Mutating an antibody Fv against human connector enhancer of kinase suppressor of ras 1

Target sequence: GSSGSSGMEPVETWTPGKVATWLRGLDDSLQDYPFEDWQLPGKNLLQLCPQSLEALAVRSLGHQELILGGVEQLQALSSRLQTENSGPSSG

Starting Fv, heavy chain (HC) and light chain (LC): VH: QVQLQQSGPGLVKPSQTLSLTCAISGDSISSLGVFWNWIRQSPSRGLEWLGRIQYLFDWLNDYALSVKSRITINPDTSKNQFSLQLNSVTPEDTAVYYCARTTPELDSYPVIWGQGTLVTVSS VL: DIQMTQSPSSLSASVGDRVTITCRASQTISSYLAWYQQKPGKAPKLLIYAASTLQSGVPSRFSGSGSGTDFTLTISSLQPEDFATYYCQQYYSGLTFGQGTKVEIK

A model of the two together, with the target as the first chain:
């Protein structure tokens, strides 16, 4: 079950619809991509890389940078929420 | 040069499962983002897309609403092929079935079709 | 699924006529539209993709236009070998085809 987080669902639980909405909010230059057709759930959003973006026909380096920059922020947040309990008090 | 070679029985009895295979040469079924489709054609319904699979980080399927309850498309990576299973067939499923390779590219639409397989659903 | 409505379902025309076939999508598909020609007993042949880009080897009498939801295939001067059924097909989300337009030579 959920562990006391408030306000935001974990990205890896995002539906493809929520992922598509998030992608459309990154920048107006991305508006013609068929994000809804990608059917990409949040867990796979976090795994995007240049090769997978090329495969999705995102070939503009600027567009890749917009998407990957956003994903890097999500990855960093997701990773910190899962690993912040590693205090050194027990060796 | 990518080629698609279809195989499977041409006669299926009503209520049984239609099963076809598409073998790929010149490309890998696991090529990132490539769509592997099944399409059929009958005199009464014309060309009808049934569904597709795609590999990115995981296998993703997308099935036409008209057949979604009865269809399965599976990869077989060890044999570099993909299959169509259509359950509970009726004579209205009689058609020429095609596999096809497509990509999401707007500016280049390199569609490649298999040779087609006539499947007749009849007692 | 995005529905593609093609019009007319059939037509008869004479060699040399200008023929126009239309296709409407149930939602915007930008320019993700292809046109195919199919002759009896043969697989469909791609004519046009990206709404207006002619496939290599296709005669210049074929042209496509439109974007968004409304698209047109035009044959500027119908030839005897153009007797066929024509299909539009979107590739924005999934793949869906129009019902086809049978072109018959008078």
């Amino acid at each position: 079950g959920s562990s006391g987080s408030s306000g935001m669902e974990p990205v890896e639980t995002w539906t493809p619809g929520k992922v598509a909405t998030w992608l459309r909010g990154l920048d107006d230059s991305l508006q013609d991509y068929p994000f809804e057709d990608w059917q990409l759930p949040g867990k796979n959003l976090l795994q995007l890389c240049p090769q997978s973006l090329e495969a999705l026909a995102v070939r503009s380096l600027g567009h890749q940078e917009l998407i990957l920059g956003g994903v890097e922020q999500l990855q960093a947040l997701s990773s910190r929420l899962q690993t912040e309990n590693s205090g050194p008090s027990s060796g | 040069q990518v080629q698609l070679q279809q195989s499977g029985p041409g006669l299926v009895k009503p209520s049984q499962t239609l099963s076809l295979t598409c073998a790929i040469s010149g490309d890998s079924i696991s090529s990132l983002g490539v769509f592997w489709n099944w399409i059929r054609q009958s005199p009464s319904r014309g060309l009808e897309w049934l569904g597709r699979i795609q590999y990115l980080f995981d296998w993703l399927n997308d099935y036409a609403l008209s057949v979604k309850s009865r269809i399965t498309i599976n990869p077989d990576t060890s044999k570099n092929q993909f299959s169509l299973q259509l359950n509970s067939v009726t004579p209205e499923d009689t058609a020429v079935y095609y596999c096809a390779r497509t990509t999401p590219e707007l500016d280049s639409y390199p569609v490649i079709w298999g040779q087609g397989t006539l499947v007749t659903v009849s007692s | 699924d995005i529905q593609m409505t093609q019009s007319p379902s059939s037509l008869s025309a004479s060699v040399g006529d200008r023929v126009t076939i239309t296709c409407r999508a149930s939602q915007t598909i930008s320019s993700y539209l292809a046109w195919y020609q199919q002759k009896p007993g043969k697989a469909p042949k791609l004519l046009i993709y990206a709404a207006s880009t002619l496939q290599s080897g296709v005669p210049s009498r074929f042209s496509g236009s439109g974007s968004g939801t409304d698209f047109t295939l035009t044959i500027s001067s119908l030839q005897p070998e153009d007797f066929a059924t024509y299909y539009c097909q979107q590739y924005y989300s999934g793949l869906t085809f129009g019902q086809g337009t049978k072109v018959e030579i008078k």

The site on the target combines helical residues, including D37, Q51, S52 and L56, with loop residues such as P34, A57 and R59. At the start, HC CDR-H2 packs on the stretch from target N44 to L56 and pairs with target D37, CDR-H3 reaches target R59, and LC tyrosines rest on target P34. Numbering is sequential along each chain.

All structures and binding changes here are computed predictions, not laboratory measurements. Each variant is built on, and compared with, the incumbent, the best design so far.

1. Problem: Do HC L32M and HC P104W sacrifice binding strength? Solution: Yes, predicted strength falls sharply. HC L32 in CDR-H1 packs on target Q51, while HC P104 in CDR-H3 grazes target A55 and A57. The variant has no reliable pose. Tryptophan may crowd the site or loosen a loop that proline stiffens, but the mutations cannot be judged separately.

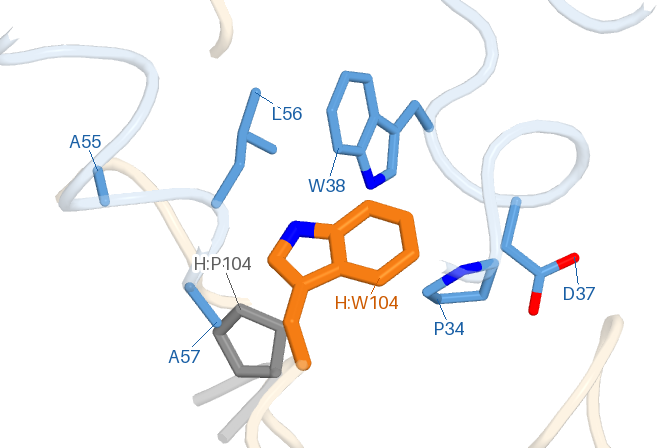
HC P104W near target A55, L56 and A57, with the old side chain gray, the new one orange and target residues blue. Here and below, any dashes link polar atoms that lie close in one sampled model; the text follows the consensus of the predictions, so the two can differ.

2. Problem: Does HC E105S affect how the Fv binds? Solution: It seems to: predicted binding improves. The CDR-H3 glutamate packs on target A57 and forms a salt bridge with target R59; serine hydrogen-bonds to that arginine instead. LC S30 and LC Y32 also gain hydrogen bonds to target D32, so the shorter side chain may let the Fv settle better. This variant becomes the incumbent.

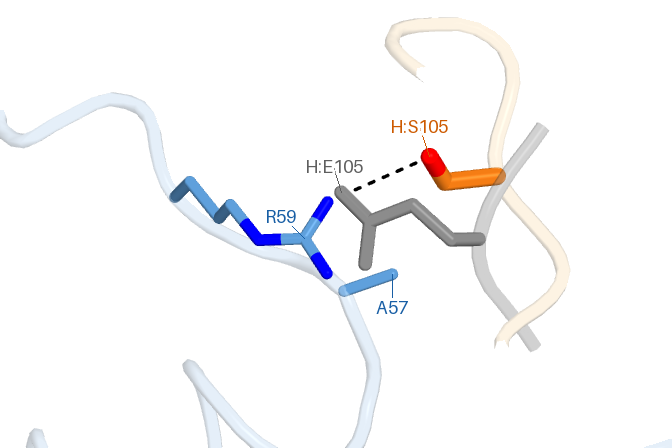
HC E105S beside target A57 and R59.

3. Problem: With HC L106I, would the complex be more or less stable? Solution: Far less stable, the prediction says. The CDR-H3 leucine only brushes target D32, yet isoleucine leaves no dependable pose. So faint a contact does not explain this; branching nearer the backbone may disturb the loop.

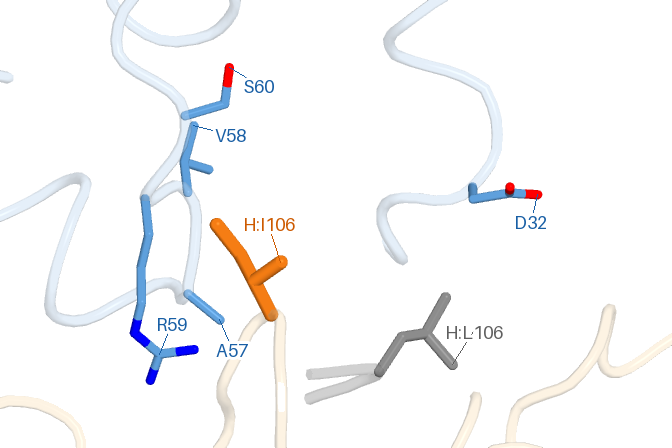
HC L106I, laid onto the incumbent's pose, near target D32 and R59.

4. Problem: Would HC G33P with LC Y32S help or hurt the interaction? Solution: They are predicted to hurt badly. HC G33 in CDR-H1 hardly meets target A55, whereas LC Y32 in CDR-L1 packs on target P34 and hydrogen-bonds to the backbone of target D32. No clear placement emerges. Losing the ring or constraining the glycine's backbone could each be responsible.

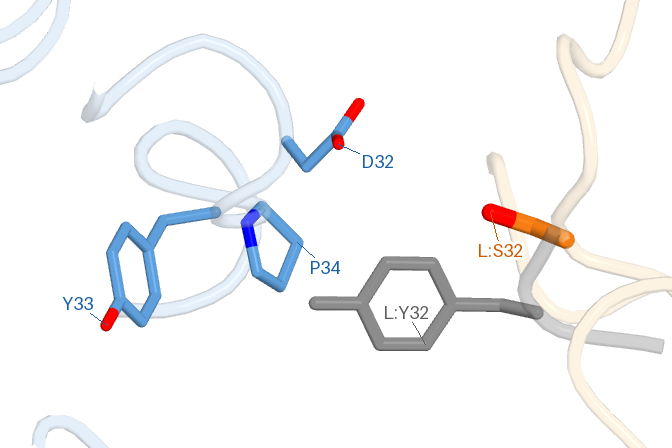
LC Y32S, laid onto the incumbent's pose, beside target D32, Y33 and P34.

5. Problem: Do HC S108D and LC S30N cost binding strength? Solution: No, predicted strength improves greatly. HC S108 in CDR-H3 has no steady contact, but aspartate forms a salt bridge with target R59. In CDR-L1, asparagine gives up the serine's hydrogen bond to target D32 and only grazes target Q31 and D32. The new charge pair is a plausible explanation, though it is not tested alone. Both mutations enter the incumbent.

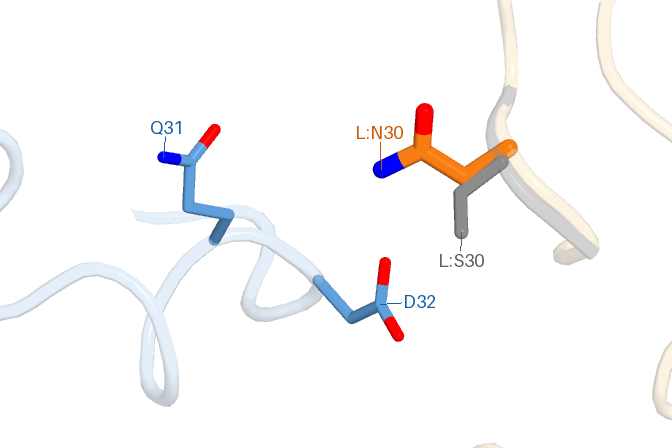
LC S30N near target Q31 and D32.

6. Problem: Do HC L106F and HC D108E alter binding? Solution: Apparently so: modelled binding weakens drastically. The incumbent's light touch on target D32 and its salt bridge to target R59 give way to an uncertain pose. Glutamate keeps the charge but may reach too far, or phenylalanine may misshape CDR-H3.

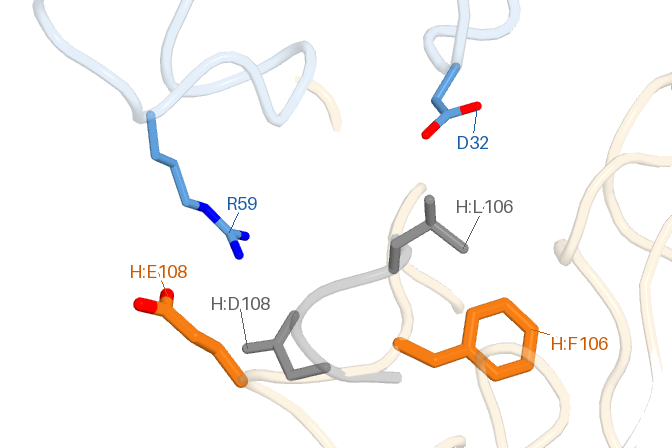
HC D108E and HC L106F, laid onto the incumbent's pose, with target D32 and R59.

7. Problem: If HC D107Y and LC Y32E go in, is the complex more or less stable? Solution: Much less stable, as computed. HC D107 in CDR-H3 also forms a salt bridge with target R59, and tyrosine lacks that charge. LC Y32E replaces the ring on target P34 with an acid near target D32, which may repel it. The variant finds no convincing pose.

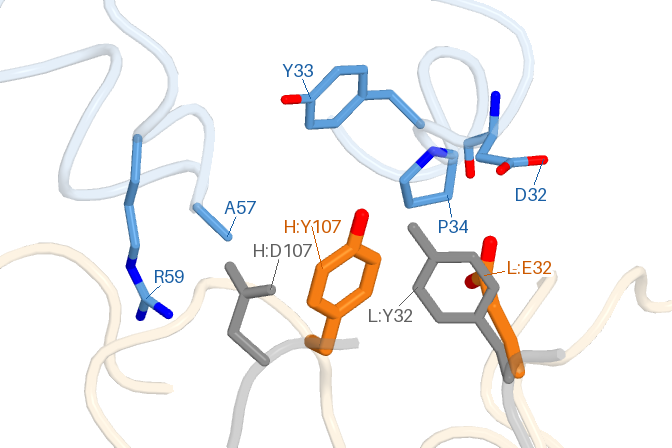
HC D107Y and LC Y32E, laid onto the incumbent's pose, near target D32, P34 and R59.

8. Problem: Would HC F57I with HC L106P help or hurt? Solution: Hurt, and severely, in the prediction. HC F57 in CDR-H2 packs against target L40, N44, Q47, L48 and S52, a surface isoleucine probably cannot cover. Proline replaces the leucine skimming target D32 and may kink CDR-H3. With no trustworthy pose, either could be the cause.

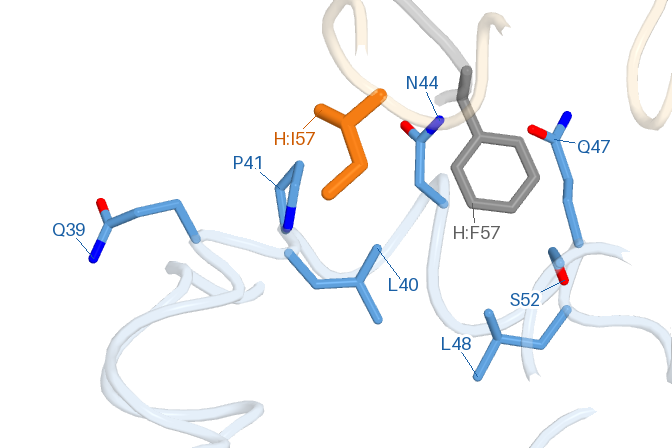
HC F57I among target L40, N44, Q47, L48 and S52.

9. Problem: Is strength sacrificed by HC G33L and HC D107R? Solution: Yes, a large loss is predicted, and the pose becomes uncertain. Arginine puts a positive charge where aspartate pairs with target R59, inviting repulsion. Leucine adds bulk where glycine just reaches target A55, perhaps with no room to spare.

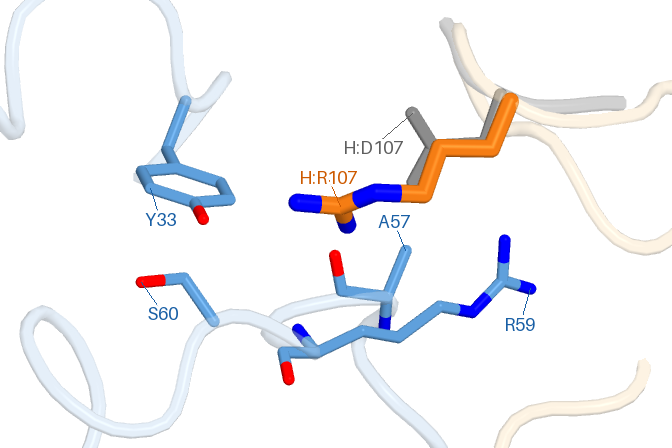
HC D107R, laid onto the incumbent's pose, near target A57 and R59.

10. Problem: Does HC S105P make a difference to binding? Solution: It seems to: predicted binding is much weaker. In this incumbent the serine lightly touches target A57 and R59; proline grazes only the alanine. HC L106 gains packing on target A57, but HC D108 loses its salt bridge to target R59. Proline probably reshapes the loop at the expense of that pairing.

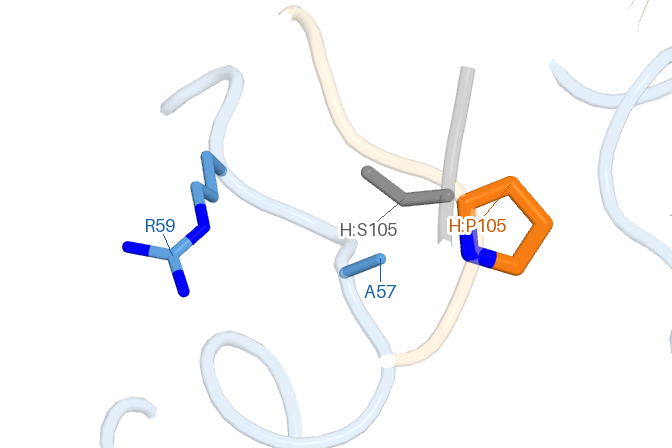
HC S105P beside target A57 and R59.

11. Problem: Would HC L56K leave the complex more or less stable? Solution: It is expected to be far less stable. The CDR-H2 leucine packs on target S52 and target L56, and lysine yields no credible pose. This single mutation suggests that the patch prefers a nonpolar partner, since burying a charge is costly.

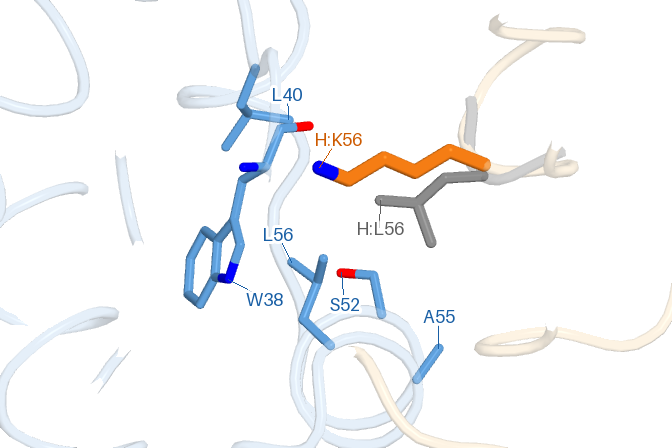
HC L56K, laid onto the incumbent's pose, near target S52, A55 and L56.

12. Problem: Do LC Y32R and LC Y92F help or hurt? Solution: They hurt the modelled interaction greatly. Both tyrosines pack on target P34; LC Y32 hydrogen-bonds to the backbone of target D32, and LC Y92 in CDR-L3 to target R24. The variant cannot be placed with confidence. Arginine removes one ring and phenylalanine the other's hydroxyl, and either may matter.

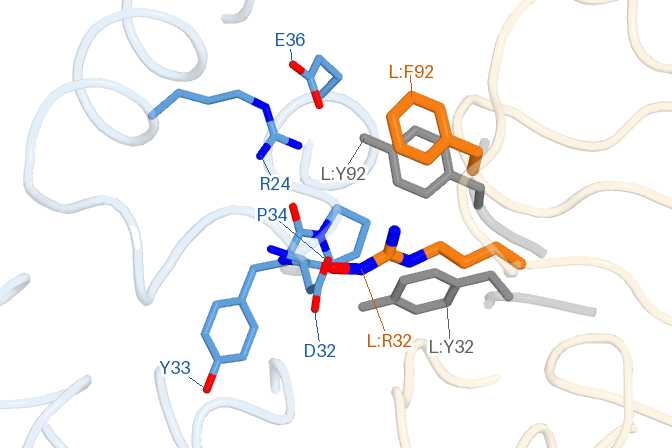
LC Y92F and LC Y32R around target R24, D32 and P34.

13. Problem: Do HC F57G and HC D108H give up binding strength? Solution: Yes, predicted strength drops steeply, with no settled pose. Glycine removes the whole side chain that packs around target L40 and L48, while histidine removes an acid paired with target R59. Their separate costs are unknown.

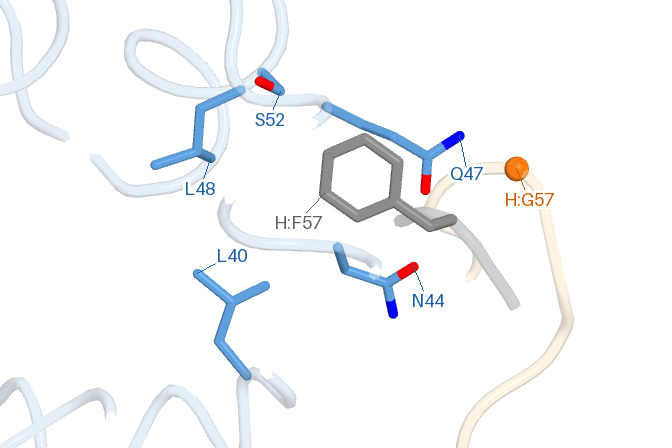
HC F57G, laid onto the incumbent's pose, facing target L40, Q47 and L48.

14. Problem: Is binding affected by HC D58Q with LC Y92Q? Solution: It appears so: computed binding weakens a great deal. HC D58 in CDR-H2 forms a salt bridge with target K43, which neutral glutamine cannot do. LC Y92Q removes the ring that rests on target P34 and carries a hydroxyl to target R24. No reliable pose remains, and both losses may contribute.

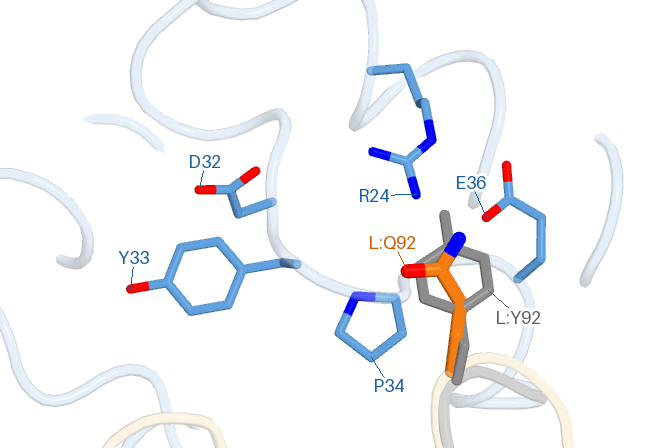
LC Y92Q, laid onto the incumbent's pose, near target R24 and P34.

15. Problem: With HC T102I and LC S93K, is the complex more or less stable? Solution: More stable, by prediction. Neither threonine nor isoleucine at this CDR-H3 position contacts the target steadily, and lysine in CDR-L3, like serine, only brushes target D37. The contacts do not explain the gain, though lysine may feel that acid's attraction from a distance. Both mutations are kept.

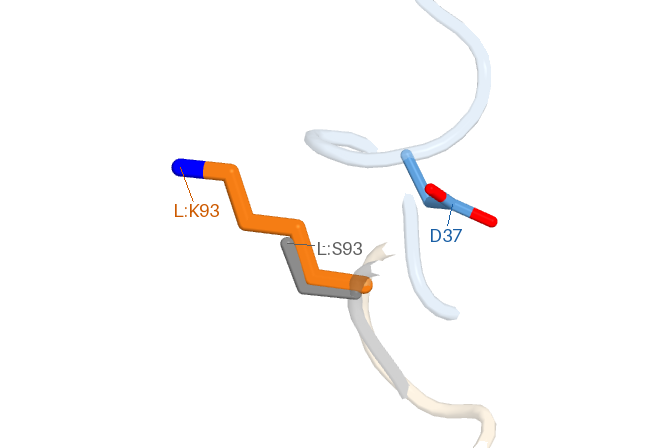
LC S93K near target D37.

The best design overall is variant 15, carrying HC T102I, HC E105S, HC S108D, LC S30N and LC S93K. It has a confidently modelled interface and is predicted to bind far better than the starting Fv.

Final sequences: VH: QVQLQQSGPGLVKPSQTLSLTCAISGDSISSLGVFWNWIRQSPSRGLEWLGRIQYLFDWLNDYALSVKSRITINPDTSKNQFSLQLNSVTPEDTAVYYCARITPSLDDYPVIWGQGTLVTVSS VL: DIQMTQSPSSLSASVGDRVTITCRASQTINSYLAWYQQKPGKAPKLLIYAASTLQSGVPSRFSGSGSGTDFTLTISSLQPEDFATYYCQQYYKGLTFGQGTKVEIK

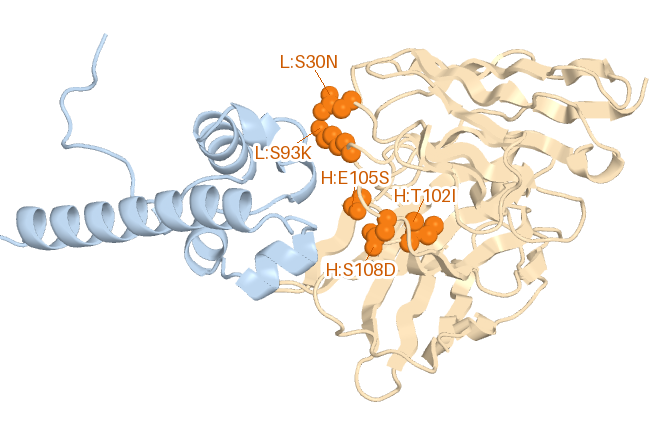
The whole final complex, with the target pale blue, the Fv pale orange and side chains that differ from the start as orange spheres.

For this target, the predictions favor short acids at HC 107 and 108 around target R59, with a small polar residue at HC 105. They favor nonpolar packing along the helical face: HC L56 on target S52 and L56, the HC F57 ring around target L40 and L48, and HC L32 on target Q51 and A55. Tyrosines at LC 32 and 92 cover target P34 and hydrogen-bond to target D32 and R24. Target D37 is held by a salt bridge from HC R52 and a backbone hydrogen bond from LC G94, though neither position is varied.

The clearest things to avoid, each tested alone, are lysine at HC 56, proline at HC 105 and isoleucine at HC 106. The predictions also disfavor variants that replace the aromatic residues, the aspartates at HC 58, 107 and 108, or HC G33, but that evidence comes only from paired mutations.